Reshaping a minibinder for a Tissierellia replication protein

The target is a replication protein from Tissierellia, or possibly one domain of it.

Target sequence: MILLNSQPLVLNKELAVILGLNEALILQQVHYWIEINKGKGRNFHEGRYWTYNTIDEWQKEFPFWSNSTIKRAFKRLREMNLIWVDNFNVYQMDRTLWYTIDYEELDKLISHLGNPIGPLVQIGRSIGSNMNQRRRRI

Starting binder: SDEERVRLERAVARRIARELLAKYDKNGNGKLSRDEALAFLRGFFAKMNEEMPDRVFTYDEDASPEEVEEFAREVLNSQ

Modelled complex:
């Protein structure tokens, strides 16, 4: 058994209240990969950094969920305009999806709920990840 | 860099597409039967996953033969 000896998932409690448990875990994990890619200067498209995974690869990061549970959580995050999905693969026949976070929309959501949750800036405002929203993709 | 990764991906993809078309396009006319198109897609992405291990490549098994033929031309033409 490994206690804190592996890479644990990170849960922000205030985000879990606002978004739901599954959505908060997924959003934080997408953010984790975006920060890694940004640090390496890779996966930059349309003015922001992305991460790509198949649903099966996401399930390896959330092994306690089914593919459908993961798909539903991503669907909810997309409907809230917090996660964008696109295809930046070399060939369109490659169906691996690319994910990014709309940090400005996240900040608006947190600000709309007021400051009783406290400043979530440290969660939604990673250094150098602030992107202007121009278009949304499905 | 992203530019170097794309260049390598295109080169590997072109070689794999040539090999598989030689195998399945017996007439050399760029037309594939339904079974040949599916075999091409499965073979192409299996080899991509083998030779480009940085990520998993996936595809839609429901692609029509015409879509597969267009994809093959796209790969070979590097457009």
């Amino acid at each position: 058994m490994i206690l804190l000896n592996s890479q644990p998932l990170v849960l922000n409690k205030e985000l879990a209240v606002i978004l739901g448990l599954n959505e908060a875990l997924i959003l934080q994990q997408v953010h984790y990969w975006i920060e890694i890619n940004k640090g390496k200067g890779r996966n930059f498209h349309e003015g922001r950094y992305w991460t790509y995974n198949t649903i099966d690869e996401w399930q390896k990061e959330f092994p306690f969920w089914s593919n459908s549970t993961i798909k539903r959580a991503f669907k909810r995050l997309r409907e809230m305009n917090l996660i964008w999905v696109d295809n930046f693969n070399v060939y369109q026949m490659d169906r691996t999806l690319w994910y990014t976070i709309d940090y400005e929309e996240l900040d608006k959501l947190i600000s709309h709920l007021g400051n009783p949750i406290g400043p979530l800036v440290q969660i939604g405002r990673s250094i150098g990840s602030n992107m202007n929203q121009r278009r949304r993709r499905i | 860099s992203d530019e170097e990764r794309v260049r390598l991906e295109r080169a590997v993809a072109r070689r794999i597409a040539r090999e598989l078309l030689a195998k399945y396009d017996k007439n050399g006319n760029g037309k594939l039967s339904r079974d040949e198109a599916l075999a091409f897609l499965r073979g192409f992405f299996a080899k991509m996953n083998e030779e480009m291990p940085d990520r998993v490549f996936t595809y839609d098994e429901d692609a029509s033969p015409e879509e597969v033929e267009e994809f093959a031309r796209e790969v070979l033409n590097s457009q």

All structures and binding effects here are computed, and experiments might show something different.

The first mutant is R5→Q/E67→W/E74→A. Binder E74 rests against target Y91, while R5 and E67 only graze target N43 and M93, respectively. It is predicted to bind far worse, with no reliable placement on the target. Alanine probably gives up the Y91 contact, though any of the swaps could contribute.

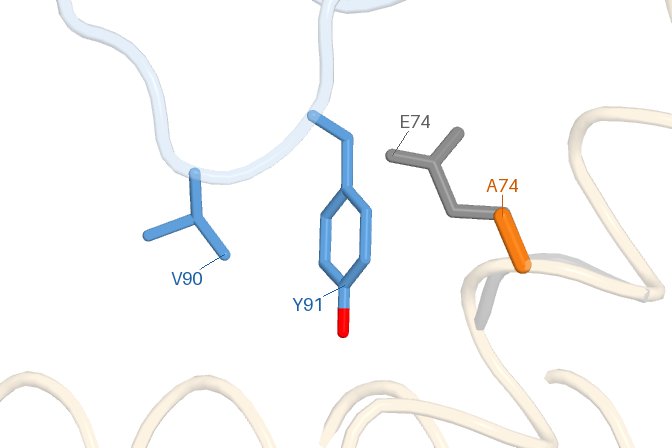
E74→A overlaid on the earlier pose near target V90 and Y91, with the old side chain gray, the new one orange and target residues blue. The close-ups each come from a single predicted structure, whose polar contacts are dashed; the description keeps to bonds found in a majority of the models.

In R55→Y/E67→L/V75→A, the binder's loop residue R55 starts out touching target Y52, hydrogen bonding to N89 and forming a salt bridge with D94. In helix 3, V75 meets target Y91 and E67 skims M93. The mutant ranks lower, and its pose is uncertain. Tyrosine cannot replace arginine's charge pairing, which is one plausible cost.

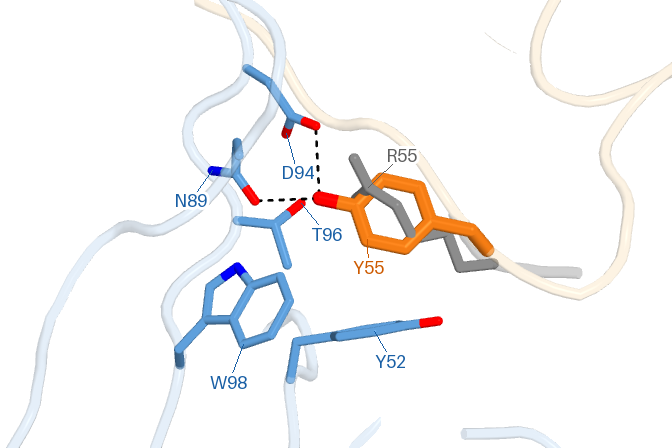
R55→Y among target Y52, N89, D94 and T96.

D2→V/R5→Y alters helix 1, where D2 lies against target R42 and hydrogen bonds to the backbone of N43, a residue that binder R5 brushes. Predicted affinity is much lower, and no clear binding mode emerges. Valine's side chain cannot accept a hydrogen bond, so this end of the helix may lose its anchor.

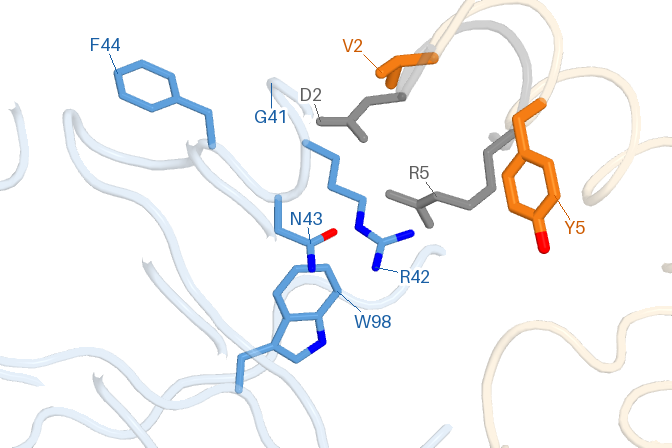
D2→V/R5→Y overlaid on the earlier pose beside target R42, N43 and F44.

F57→I/F71→H/E74→F replaces the binder's F57, which contacts target D94, F71, which contacts target Y91 and M93, and E74, another neighbour of Y91. It comes out far behind in the prediction and cannot be placed reliably. The original rings may supply a fit that branched isoleucine and more polar histidine lack.

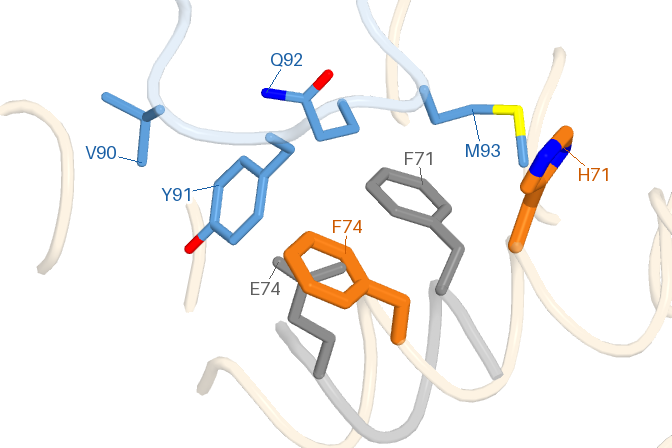
F71→H/E74→F overlaid on the earlier pose near target Y91, Q92 and M93.

Y59→F/A63→G changes two binder loop residues: Y59 lightly touches target M93 and R95, and A63 sits against M93. The modelled interface deteriorates sharply, leaving the pose in doubt. Glycine removes a contacting methyl group and may loosen the loop, although the lost tyrosine hydroxyl could also matter.

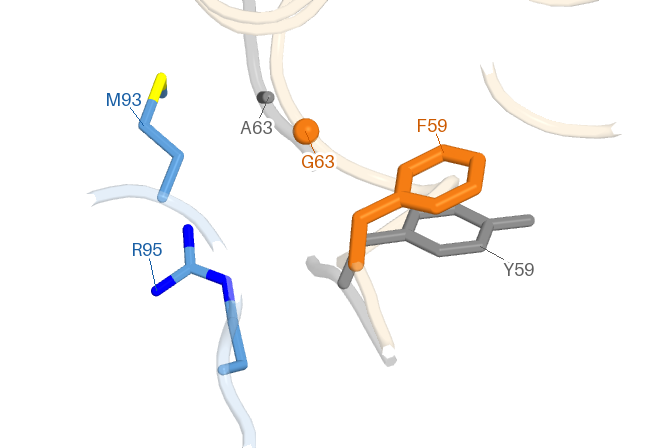
Y59→F/A63→G beside target M93 and R95.

Next comes R10→P/T58→I/F71→Y. Binder R10 grazes target V90 and Y91, T58 touches target T54 and makes backbone hydrogen bonds with D94 and R95, and F71 meets target Y91 and M93. This mutant is predicted to bind worse and has no dependable pose. Proline may disturb helix 1, but its effect is not isolated.

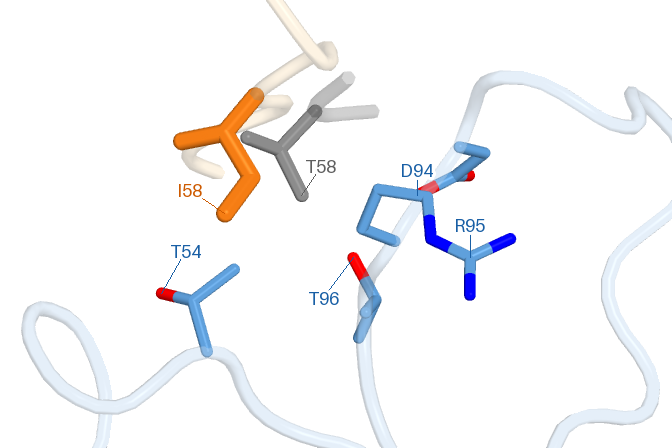
T58→I near target T54, D94, R95 and T96.

In E9→F/D54→N, the original binder E9 lies against target V90, close to the like charge of D94, while binder D54 has no steady partner. Predicted affinity is much higher, and this mutant replaces the starting binder as the working design. F9 covers target V90 and Y91, and N54 reaches target R135 and R136. Binder Y59 and S78 gain packing against target M93 and Y91, respectively, though V56 and T58 lose some contacts. Both swaps remove a negative charge, and the gain may reflect less repulsion together with broader hydrophobic packing.

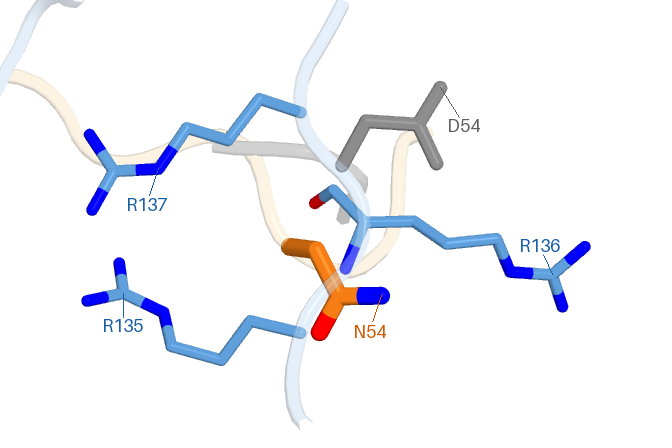
D54→N with target R135, R136 and R137.

F45→A/V56→S/T58→E is built on that design. Binder F45 contacts target M93 and D94, V56 contacts target E57, and T58 leans on target R95 while making backbone hydrogen bonds with R95 and T96. The mutant ranks higher and is carried forward. The binder shifts: S56 now makes the backbone bonds to R95 and T96, while E58 pairs its backbone with that of M93 and lies against R95. A45 hardly reaches M93, but binder F44 moves into contact with it. Smaller side chains at 45 and 56 may let the loop settle differently, and glutamate may suit the nearby arginine.

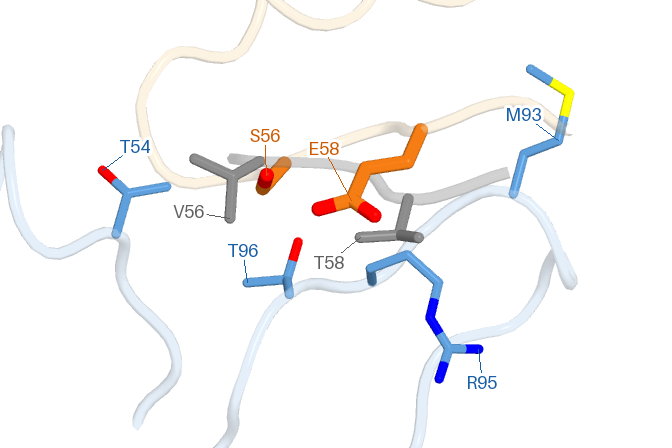
V56→S/T58→E near target M93, R95 and T96, with the old binder overlaid on the new pose.

R18→E/M52→Y/Y59→L involves little direct contact, since binder R18 and M52 have no steady partners and Y59 now only skims target M93. It comes out ahead in the prediction and becomes the working design. The new side chains are just as detached, so their contacts do not explain the result. Elsewhere, binder D2 gains hydrogen bonds to the backbone of target N43 and F44, and R10 regains target V90, while other contacts disappear, including binder F71 with target Y91. The benefit may be indirect.

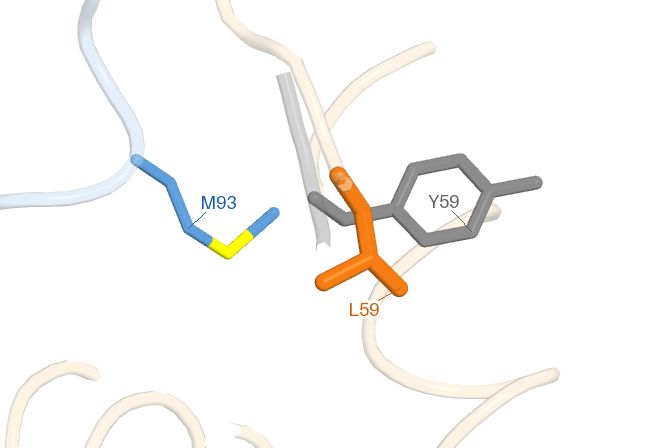
Y59→L beside target M93.

R10→L/R55→F/F57→K acts on binder R10, which touches target V90, R55, which meets target Y52 and pairs with D94, and F57, now nestled among target Y91, M93 and D94. The mutant ranks far lower, without a trustworthy pose. Losing the salt bridge and putting a charge into a largely hydrophobic contact are both likely costs.

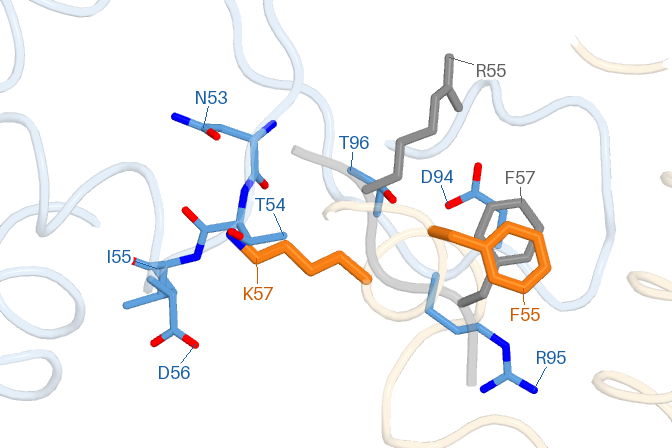
R55→F/F57→K overlaid on the earlier pose near target N53, T54, D94 and R95.

In P53→D/E74→S, binder P53 initially rests on target E57, while E74 contacts target Y91 and Q92 and hydrogen bonds to the Q92 backbone. Predicted affinity is far lower, and the placement is unresolved. Aspartate may repel E57, and serine is probably too short to keep glutamate's contacts.

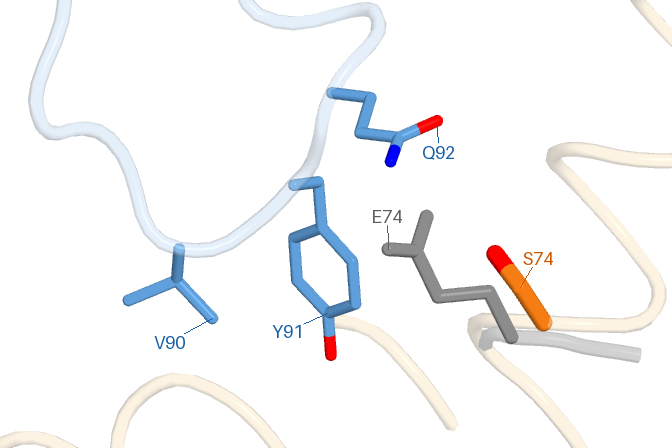
E74→S beside target V90, Y91 and Q92.

L41→S/E58→T changes a helix 2 leucine that touches target M93, along with the loop glutamate that bonds to the M93 backbone and lies against R95. The modelled interface deteriorates greatly, with no convincing pose. Earlier designs accommodate threonine at 58, so suspicion falls on the lost hydrophobic contact, although the shifted loop may now prefer glutamate.

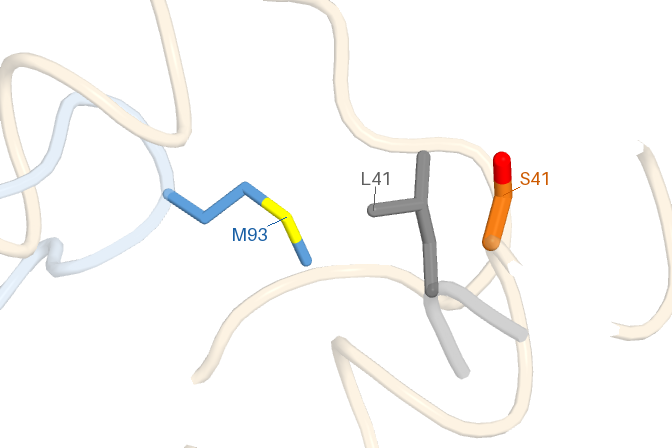
L41→S overlaid on the earlier pose next to target M93.

R55→E/S56→N/D60→P alters the binder loop, where R55 forms a salt bridge with target D94, D60 forms one with target R95, and S56 makes backbone bonds to R95 and T96. The mutant comes out far behind in the prediction, its position uncertain. Glutamate would confront D94 with a like charge, while proline cannot pair with R95 and may distort the loop.

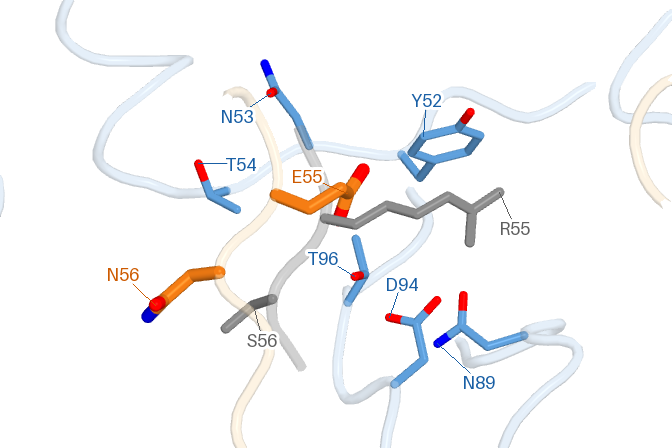
R55→E/S56→N overlaid on the earlier pose among target Y52, N89, D94 and T96.

F57→M/F71→W/E74→D keeps each side chain's broad character. Binder F57 contacts target Y91, M93 and D94, F71 contacts Q92 and M93, and E74 contacts Y91 and Q92. It is predicted to bind much worse, and no reliable arrangement appears. Shape and reach seem to matter here beyond hydrophobicity or charge alone.

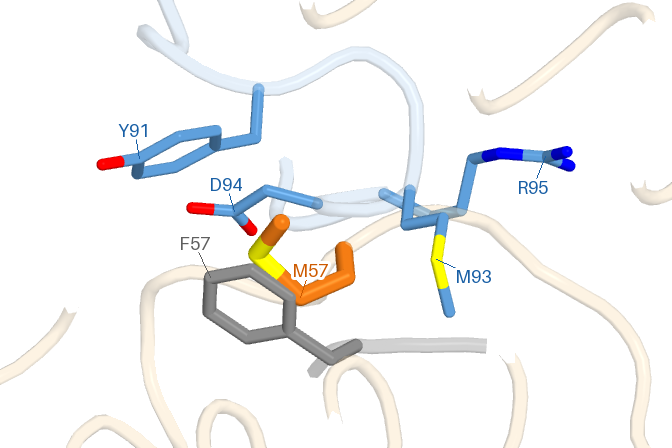
F57→M overlaid on the earlier pose among target Y91, M93, D94 and R95.

F57→R/S78→K replaces that same binder ring along with S78, which touches and hydrogen bonds to target Y91. The mutant ranks far lower and lacks a well-defined pose. Long, positively charged side chains probably fit poorly around Y91 and M93, particularly with target R95 nearby.

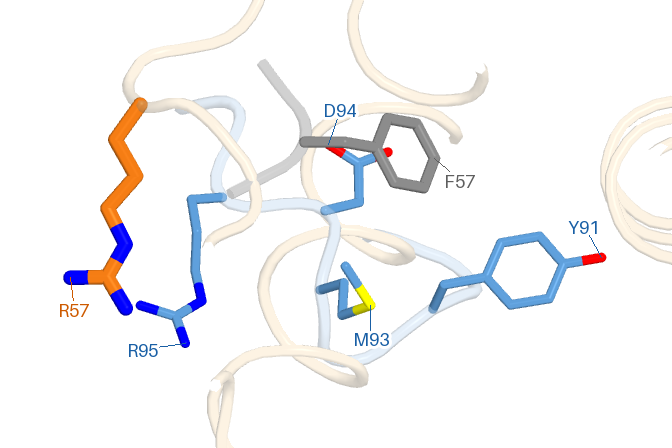
F57→R overlaid on the earlier pose among target Y91, M93, D94 and R95.

In D2→Y/L59→Q/S78→N, binder D2 begins against target R42, bonded to the backbone of N43 and F44, while L59 grazes target M93 and S78 bonds to target Y91. Predicted affinity is lower. Y2 still touches R42 but loses the hydrogen bonds, Q59 remains peripheral, and N78 has no steady partner. Binder E74 also loses contact with Y91. Weaker anchoring at both ends of the binder is a likely explanation.

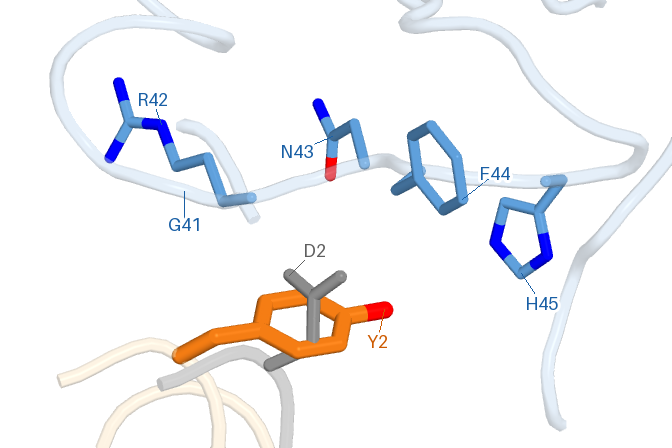
D2→Y beside target R42, N43 and F44.

The best design overall is therefore the working design carrying E9→F/R18→E/F45→A/M52→Y/D54→N/V56→S/T58→E/Y59→L. It is predicted to bind far better than the starting binder, and its interface is modelled with confidence.

Final sequence: SDEERVRLFRAVARRIAEELLAKYDKNGNGKLSRDEALAFLRGFAAKMNEEYPNRSFELDEDASPEEVEEFAREVLNSQ

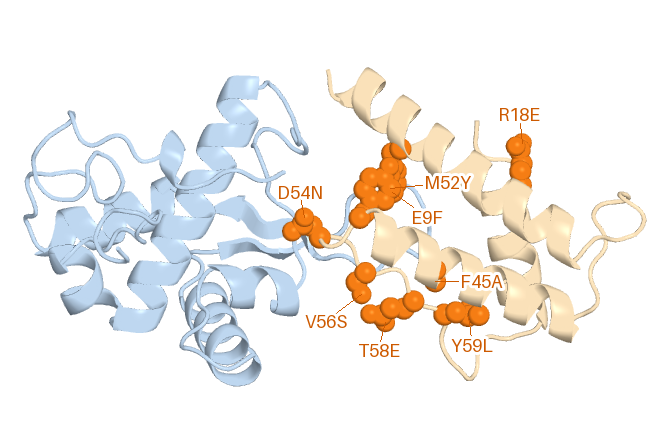
The whole final complex, with the target pale blue, the binder pale orange and side chains that differ from the start as orange spheres.

The predictions favor a binder that surrounds the target loop from V90 to T96. Hydrophobic side chains form the centre: binder F9 on target V90 and Y91, L41 on M93, F57 against Y91, M93 and D94, and F71 on Q92 and M93. Complementary charges flank them, with binder R55 facing target D94 and D60 facing target R95, while binder S56 and E58 hold that loop through backbone hydrogen bonds. At the edges, the favored side chains are polar and of the right length: binder D2 for the backbone of target N43 and F44, E74 for the Q92 backbone, and S78 for Y91.

Because the swaps come in groups, each individual preference remains an inference. With that caution, the predictions favor keeping phenylalanine at binder positions 57 and 71, and avoiding an acid at 9 near target D94, loss of the positive charge at 55, shorter side chains at 41 and 74, and new proline or glycine residues in the contacting segments.